The starting design was an antibody Fv directed at an HTH crp-type domain-containing protein from Lactobacillus.

Target sequence: MISKIVTSIPVTYDTFHKPGLNMIQCLILQLINTYDDGIGTEVSNKVIANFFSISTRTVSRSISKLEKLKYISTIYDRNKAIRIIHVLEEE

Starting design: VH: EVKLDETGGGLVQPGRPMKLSCVASGFTFRKFWMNWVRQSPEKGLEWVAQIKNKNNNYETYYSDSVKGRFTISRDDSKSSVYLQMNNLRVEDMGIYYCTGGGQFGSYWGQGTSVTVSS VL: DVVMTQTPLSLPVSLGDQASISCRSSQSLLGIDGNTYLRWYLQKPGQSPKVLIYKASNRASGVPDRFSGSGSGTDFTLKISRVEAEDLGVYFCSQSVNYPYTFGGGTKLEIK

Folding the sequences together gives this model.
């Protein structure tokens, strides 16, 4: 049985060959892909940080870099205090 | 408007194969995970199979009752998902729906009927 | 497998009544991302299921205010504040937290 608890991520050659990203940034993007089923994901920095055993500061910086380079977009719903991450298609 | 249109059902003898198709429109098909769900009077609604998107390597998942006999696939260029059903059994009969276009269960097609008659 | 138990199996009502349908899961439907993967559907005669509620309490687009979902963990309720004729049919719940995804057995809402 496979659950919504993500314990592994699939990786390929393309996973690690994203222009402008270092290794952990590529892995963070791939983890976000496992949560984004087409409508975006509310996955938190804490969940990402725990998966890789890294600080939430490192995750936050990586998310900012991914957004700056247009790998993701984020929408913040102030009323619900939630962040929604959409993985953008590569050109 | 989201639209899902299943085809390919009909009458089939036990042990024979059948392939179902589902054509999607009104959403960016290639981004979404897609599922097949079947419905029978005896067992109600049963999830059958799922195929993930390209970013998740098109990974597939199956219920135990169909594992090894059924294969889900997709063609993003045609906005289509398929279910190849081999070695059909009487217990496989029912109405087969494709569902997706959001999270699981967000949109459903009209269904296609599969009758397995000995 | 996560077992989804609906009660009642049949719910006769008069138009304008409040209706309440229960769905109980054998395991928590709370995902690691903090979302509850519980959906409610209505299947009208001769039609496919249509989503009413997602994430336990969020109304899908076009679903009237008289429908509300509540609950958390393993116990969930769908309420219809004033039943109308168009609300008749079979209601299902589902979970999508663990494979295989599973459905409740259904609750038929019908006129007394």
């Amino acid at each position: 049985m496979i659950s919504k608890i993500v314990t592994s991520i699939p990786v390929t050659y393309d996973t690690f060959h994203k222009p402008g990203l270092n290794m952990i940034q590529c892995l963070i993007l791939q983890l976000i892909n496992t949560y984004d089923d087409g409508i975006g994901t509310e996955v938190s920095n804490k969940v990402i940080a725990n998966f890789f055993s890294i600080s939430t500061r490192t995750v936050s910086r990586s998310i900012s870099k991914l957004e700056k380079l247009k790998y993701i977009s984020t929408i913040y719903d102030r009323n619900k205090a939630i962040r929604i991450i959409h993985v953008l298609e590569e050109e | 408007e989201v639209k899902l249109d299943e085809t390919g059902g009909g009458l089939v003898q036990p042990g024979r194969p059948m392939k179902l198709s589902c054509v999607a429109s009104g959403f960016t098909f290639r981004k979404f995970w897609m599922n097949w769900v079947r419905q029978s009077p005896e067992k109600g609604l049963e999830w059958v199979a799922q195929i993930k998107n390209k970013n998740n390597n098109y990974e597939t998942y199956y219920s135990d009752s169909v594992k090894g006999r059924f294969t889900i696939s997709r063609d993003d260029s045609k906005s289509s998902v398929y279910l190849q059903m081999n070695n059909l059994r009487v217990e496989d009969m029912g109405i087969y729906y494709c569902t997706g276009g959001g999270q699981f269960g967000s949109y459903w097609g009209q269904g296609t009927s599969v009758t397995v008659s000995s | 497998d996560v077992v989804m138990t609906q009660t009642p199996l049949s719910l006769p009502v008069s138009l304008g009544d409040q209706a309440s349908i229960s769905c109980r899961s054998s395991q928590s439907l709370l995902g690691i991302d903090g979302n509850t993967y519980l959906r409610w559907y209505l299947q009208k005669p001769g039609q496919s299921p249509k989503v009413l509620i997602y994430k336990a309490s969020n109304r899908a687009s076009g679903v009237p205010d008289r429908f509300s979902g509540s609950g958390s963990g393993t116990d969930f309720t769908l309420k219809i504040s004033r039943v109308e004729a168009e609300d008749l049919g079979v209601y299902f719940c589902s979970q999508s937290v663990n494979y295989p995804y599973t459905f409740g057995g259904g609750t038929k809402l019908e006129i007394k």

All structures and binding effects described here were computed, not measured. Antibody residues are marked HC (heavy chain) or LC (light chain) and numbered sequentially along each chain; unmarked residues belong to the target.

HC W33, HC F32 and HC Q103 lay against the target loop spanning D37 to I39, while HC N55 and HC N56 met the helical residue N33. LC I32 touched I5 and Y35, and LC Y37 and LC V97 rested against K4 near the target's N-terminus. Salt bridges joined HC R30 to E89 and LC K55 to E42.

In trial 1, HC N55->K/LC V97->Q was predicted to destabilize the complex. The asparagine, in CDR-H2, had rested against N33, and the valine, in CDR-L3, had met K4 through both packing and a backbone hydrogen bond. The variant could not be placed reliably on the target, so the effect of these longer polar side chains could not be traced. The starting sequence remained the working design.

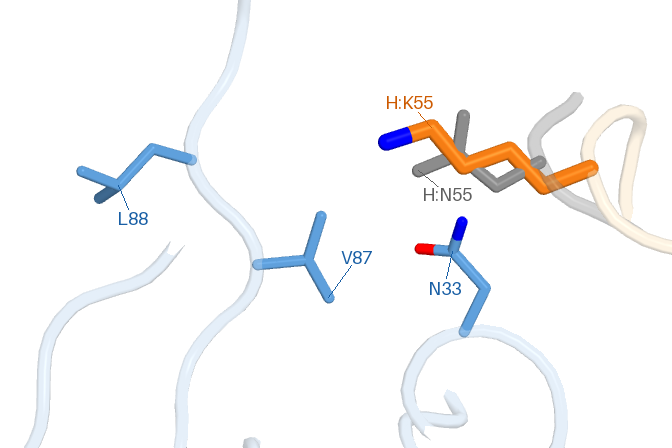
HC N55->K near target N33, V87 and L88, with the old side chain gray, the new one orange and target residues blue. Only one of the repeated predictions is pictured each time, with dashes for its possible hydrogen bonds; the discussion ignores those that don't recur across predictions.

For trial 2, the model suggested that HC N57->L enhanced recognition of the target. Asparagine at this CDR-H2 position had only grazed P10 and T12, whereas leucine settled against both. The proline ring and threonine methyl group offer a small nonpolar surface, which probably suited leucine better than an amide. The mutation was carried forward.

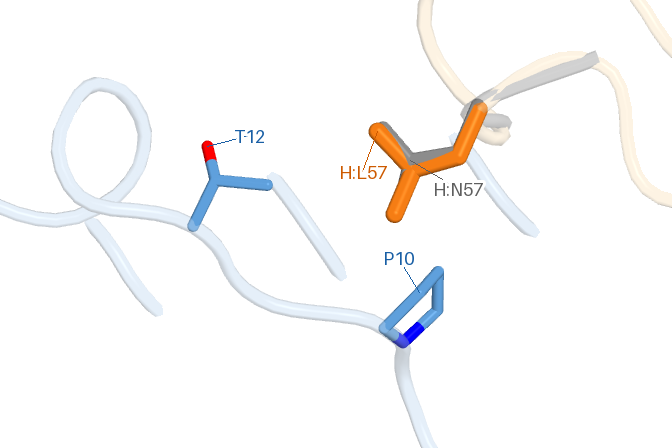
HC N57->L beside target P10 and T12.

In trial 3, HC N55->D/LC L30->F left the antibody a weaker predicted binder and was discarded. Aspartate kept the backbone hydrogen bond to Q30 and the packing against N33, but lost asparagine's hydrogen bond to N33, perhaps because a carboxylate cannot act as a donor. In CDR-L1, phenylalanine only brushed S3, with which leucine had shared a backbone hydrogen bond. Either change could have been responsible.

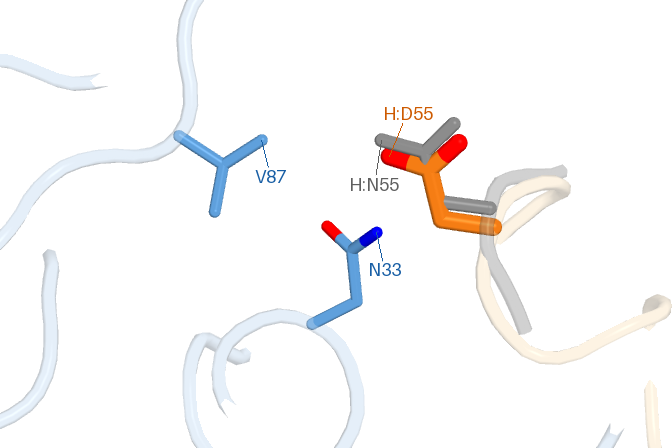
HC N55->D near target N33 and V87.

In the HC G102->A/LC V97->Y variant of trial 4, predicted recognition was poorer than in the working design. The CDR-H3 glycine had hydrogen-bonded to D37 through its backbone; alanine merely skimmed I39. Tyrosine lay against K4 where valine had met S3, and the backbone bonds from LC S28 and LC L30 to S3 disappeared. Added bulk may have disturbed either site, and neither mutation was kept.

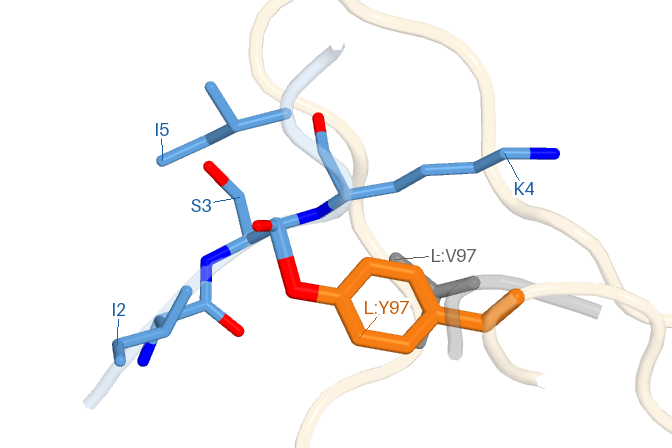
LC V97->Y with target I2, S3, K4 and I5.

The computed outcome of trial 5, LC L30->Y/LC N98->D, was an essentially unchanged complex, so the working design stood. Tyrosine gave up leucine's backbone bond with S3 for glancing contact with I2 and S3. In CDR-L3, aspartate lost asparagine's faint contact with S3 and K4. Since the same backbone bond had been lost in trial 3, its loss did not necessarily carry a net penalty.

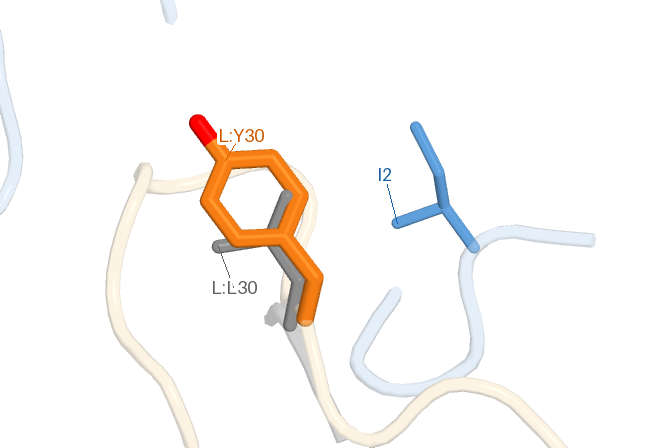
LC L30->Y beside target I2.

In trial 6, the model indicated that HC F32->N/LC N98->A hindered recognition, and the pair was dropped. The CDR-H1 phenylalanine had covered G38 and I39, but the smaller, polar asparagine reached only G38, plausibly sacrificing hydrophobic contact. Alanine retained just a light touch on K4. CDR-L1 also lost its backbone bonds to S3 and the contact between LC I32 and Y35, so the setback was not confined to one site.

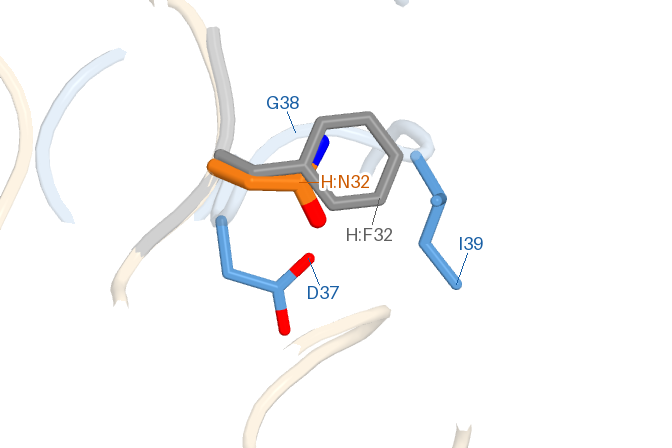
HC F32->N against target D37, G38 and I39.

In trial 7, HC T28->S/LC Y99->F made the antibody a stronger predicted binder. Threonine in CDR-H1 had scarcely reached E89, whereas serine hydrogen-bonded to it, although the salt bridge from HC R30 was lost. Removing the methyl group may have let the hydroxyl turn toward the carboxylate. Neither aromatic residue in CDR-L3 held a steady target contact, so the contacts explained the gain only in part. Both mutations were kept.

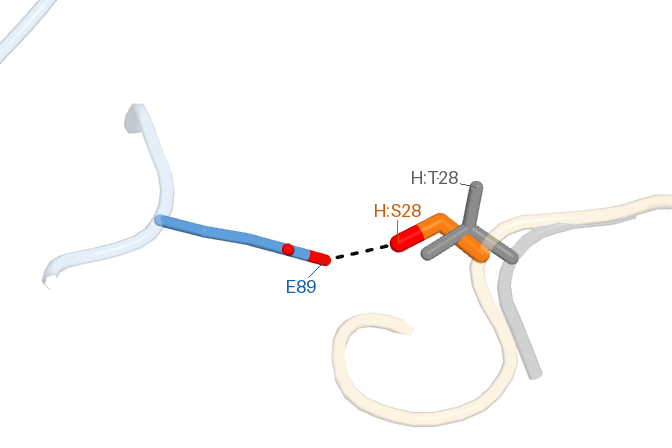
HC T28->S beside target E89.

With HC N56->S/LC G31->S in trial 8, predicted recognition fell far below that of the working design. The CDR-H2 asparagine had hydrogen-bonded to the backbone of N33. Serine, probably too short to do the same, only grazed P10, N33 and T34. In CDR-L1, the second serine lost glycine's slight contact with I2 and K4. The missing hydrogen bond was the more visible defect, though its cost was not isolated. Both mutations were rejected.

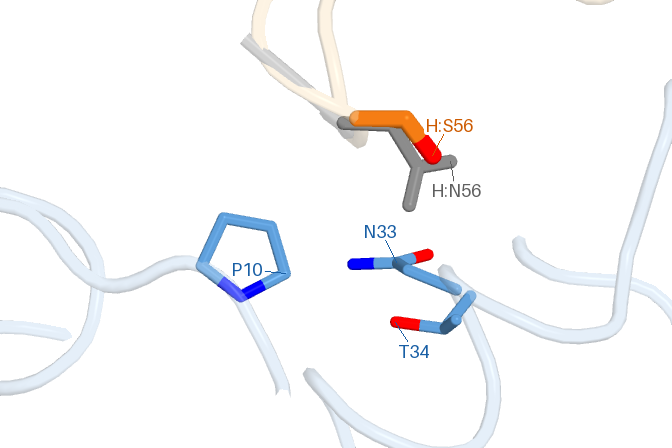
HC N56->S near target P10, N33 and T34.

In trial 9, HC N55->A/LC V97->F was predicted to stabilize the complex. Alanine preserved the backbone bond to Q30 and the packing against N33. Like aspartate earlier, it lost the hydrogen bond to N33, which therefore appeared dispensable. Phenylalanine maintained valine's contact with S3 and K4 and added a backbone hydrogen bond to K4, as did neighboring LC S96. These gains may have outweighed the loss of packing between HC Q103 and D37. The pair entered the working design.

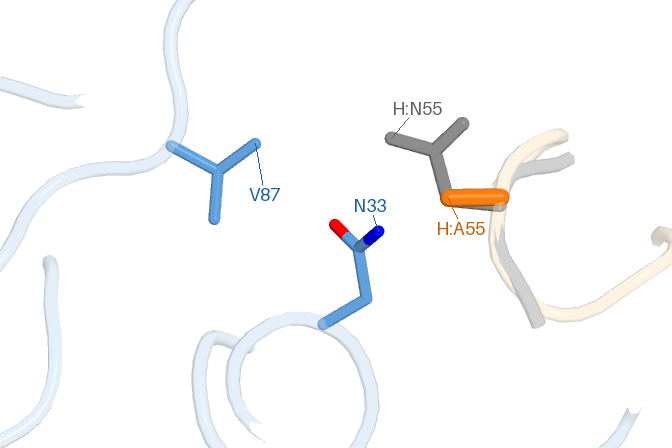
HC N55->A near target N33 and V87.

For trial 10, the model suggested that HC G101->N/LC I32->G had little effect on recognition. In CDR-H3, asparagine lay against D37, which glycine had only brushed. In CDR-L1, glycine exchanged isoleucine's packing on I5 for a backbone hydrogen bond with K4, and LC D33 came to rest against Y35. However, the backbone bonds from HC G102 to D37 and from LC S96 to K4 were lost. Gains and losses seemed to cancel, and neither mutation was adopted.

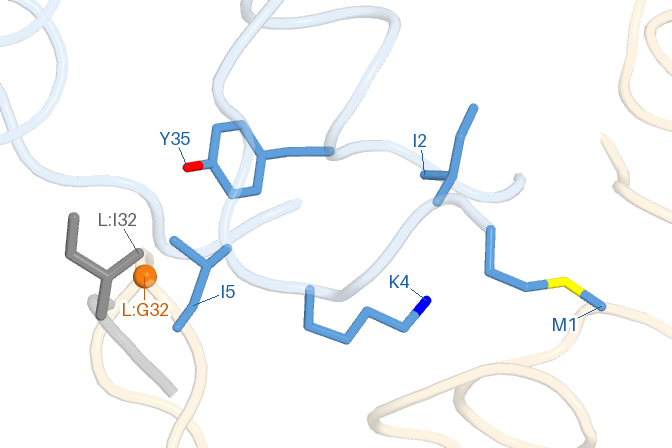
LC I32->G with target M1, I2, K4, I5 and Y35.

In trial 11, LC I32->G/LC N35->G left the antibody a far stronger predicted binder. LC G32 again traded the I5 contact for a backbone bond with K4, while LC G35, like the asparagine before it, hardly reached E42. The binding pose shifted, and LC D33 now lay against Y35, hydrogen-bonded to T41 and paired its backbone with that of V43. Meanwhile, HC K31 lost its hydrogen bond to V87, and HC G102 and HC Q103 lost theirs to D37.

Glycine permits backbone conformations that other residues resist, so the pair may have let CDR-L1 fit more closely. Because LC I32->G had brought no net gain with a different partner, the benefit could not be assigned to it alone. Both glycines were carried forward.

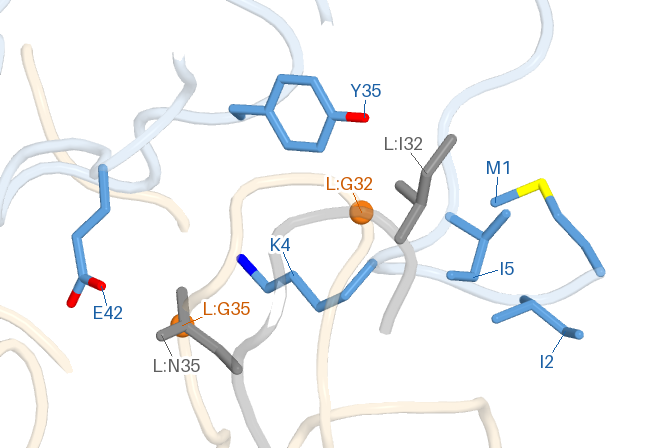
LC I32->G/LC N35->G with target M1, I2, K4, I5, Y35 and E42.

In the LC G32->A/LC F97->L variant of trial 12, predicted recognition was poorer than in the working design. Alanine lost the backbone bond with K4 and made only faint contacts. Phenylalanine had spread across I2, K4 and I5 and formed backbone bonds with S3 and K4, but leucine only skimmed S3. LC Y37 also left K4. The heavy-chain bonds to V87 and D37 returned, apparently without making up for the loosened grip on the N-terminus. The variant was set aside.

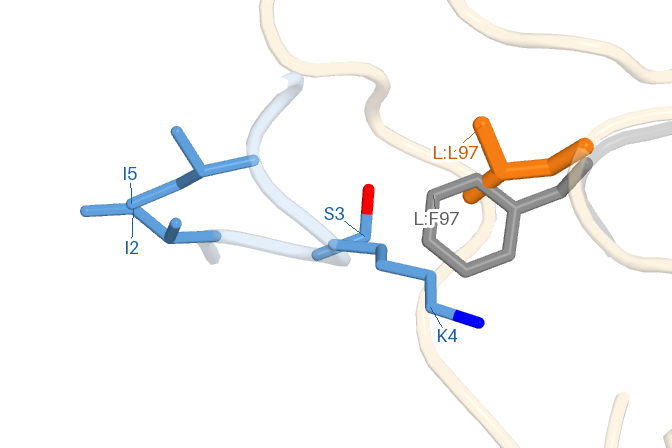
LC F97->L with target I2, S3, K4 and I5.

The computed outcome of trial 13, LC Y54->F, was a complex of about the same stability. This framework position made only marginal contact with I39 with either ring, so the hydroxyl probably contributed little. Tyrosine was retained.

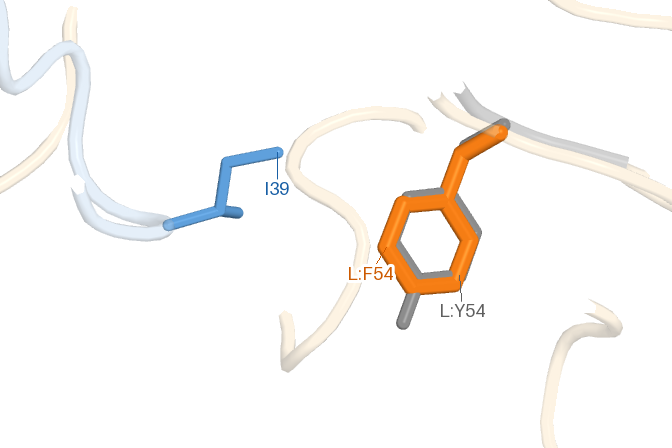
LC Y54->F beside target I39.

In trial 14, the model indicated that LC G32->S/LC F97->Y greatly hindered recognition. Serine touched I5 and hydrogen-bonded to Y35 and the backbone of V6, but lost glycine's backbone bond with K4. Tyrosine kept only the packing against K4, giving up I2, I5 and the backbone pairing. Its hydroxyl may have been unwelcome near the isoleucines, or serine may have displaced the segment. The new hydrogen bonds did not compensate, and the pair was discarded.

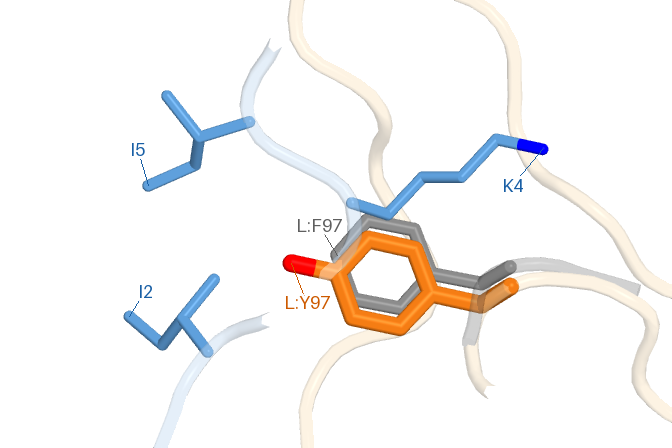
LC F97->Y with target I2, K4 and I5.

In trial 15, HC L57->T left the antibody about as good a predicted binder, and leucine stayed. Contact with P10 and T12 dwindled, much as with the original asparagine, yet at no clear cost. Threonine's methyl group may have sufficed, or this patch may have mattered less in the shifted pose.

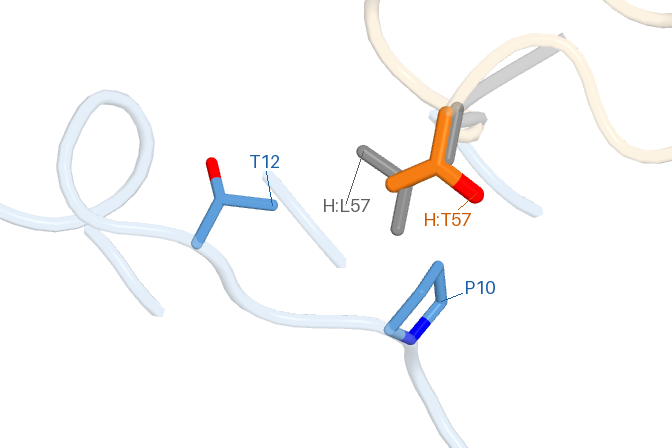
HC L57->T beside target P10 and T12.

With HC A55->V/LC D33->Y in trial 16, predicted recognition was far poorer than in the working design. Valine reproduced alanine's contacts with Q30 and N33. Tyrosine lay against K4, Y35 and V47 but lost aspartate's hydrogen bonds with T41 and V43. LC G32 and LC F97 also lost their backbone bonds with K4, and LC F97 left I5, although HC K31 regained its bond to V87. The contacts pointed toward the bulky ring as the disruption, without excluding a cost from valine. Neither mutation was kept.

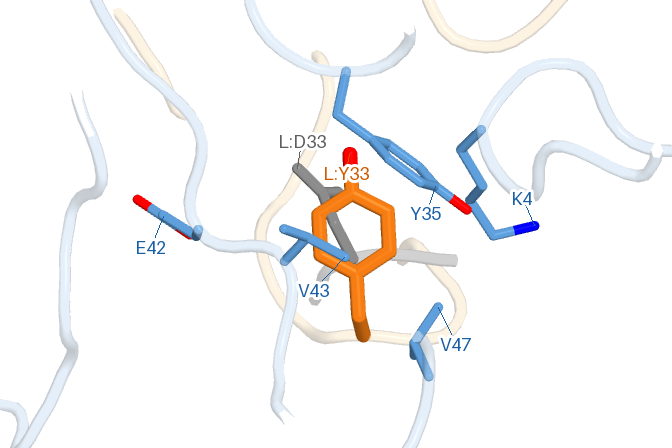
LC D33->Y with target K4, Y35, E42, V43 and V47, the old binder being laid onto the new pose.

The best design was therefore that of trial 11, carrying HC T28->S/HC N55->A/HC N57->L and LC I32->G/LC N35->G/LC V97->F/LC Y99->F. It was predicted to bind far better than the starting design, with a confidently modelled interface.

Final design: VH: EVKLDETGGGLVQPGRPMKLSCVASGFSFRKFWMNWVRQSPEKGLEWVAQIKNKANLYETYYSDSVKGRFTISRDDSKSSVYLQMNNLRVEDMGIYYCTGGGQFGSYWGQGTSVTVSS VL: DVVMTQTPLSLPVSLGDQASISCRSSQSLLGGDGGTYLRWYLQKPGQSPKVLIYKASNRASGVPDRFSGSGSGTDFTLKISRVEAEDLGVYFCSQSFNFPYTFGGGTKLEIK

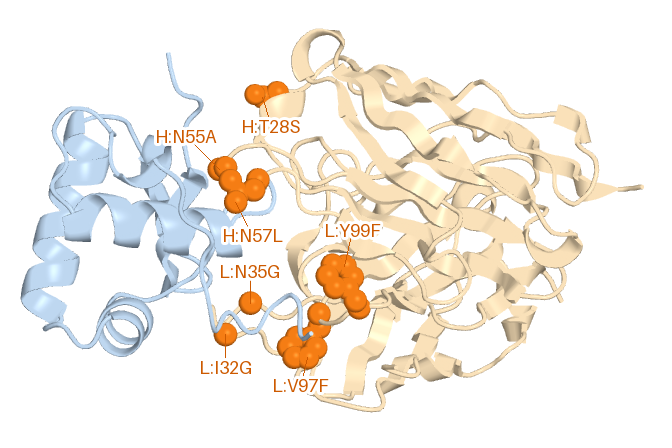
The whole final complex, with the target pale blue, the antibody pale orange and side chains that differ from the start shown as orange spheres.

Overall, the predictions favored a binder that gripped the target's N-terminal segment through backbone hydrogen bonds and nonpolar packing. Phenylalanine at LC 97 covered I2, K4 and I5, supported by LC Y37 on K4 and LC F99 on M1 and S3. Glycines at LC 32 and LC 35 accompanied a close CDR-L1 fit, with a short, hydrogen-bonding aspartate at LC 33 engaging T41 and V43, while LC K55 paired with E42. On the heavy chain, the favored arrangement had aromatic residues at HC 32 and HC 33 against the loop around D37, a small hydroxyl at HC 28 for E89, alanine at HC 55 and an amide at HC 56 reaching the backbone of N33. Leucine or threonine served at HC 57.

The predictions disfavored variants with a charge at HC 55, a shorter side chain at HC 56, a small polar residue at HC 32, alanine or serine in place of LC G32, a bulky ring at LC 33, or glutamine, leucine or tyrosine at LC 97. Each was tested alongside another mutation, so these cautions apply most firmly to the combinations tried.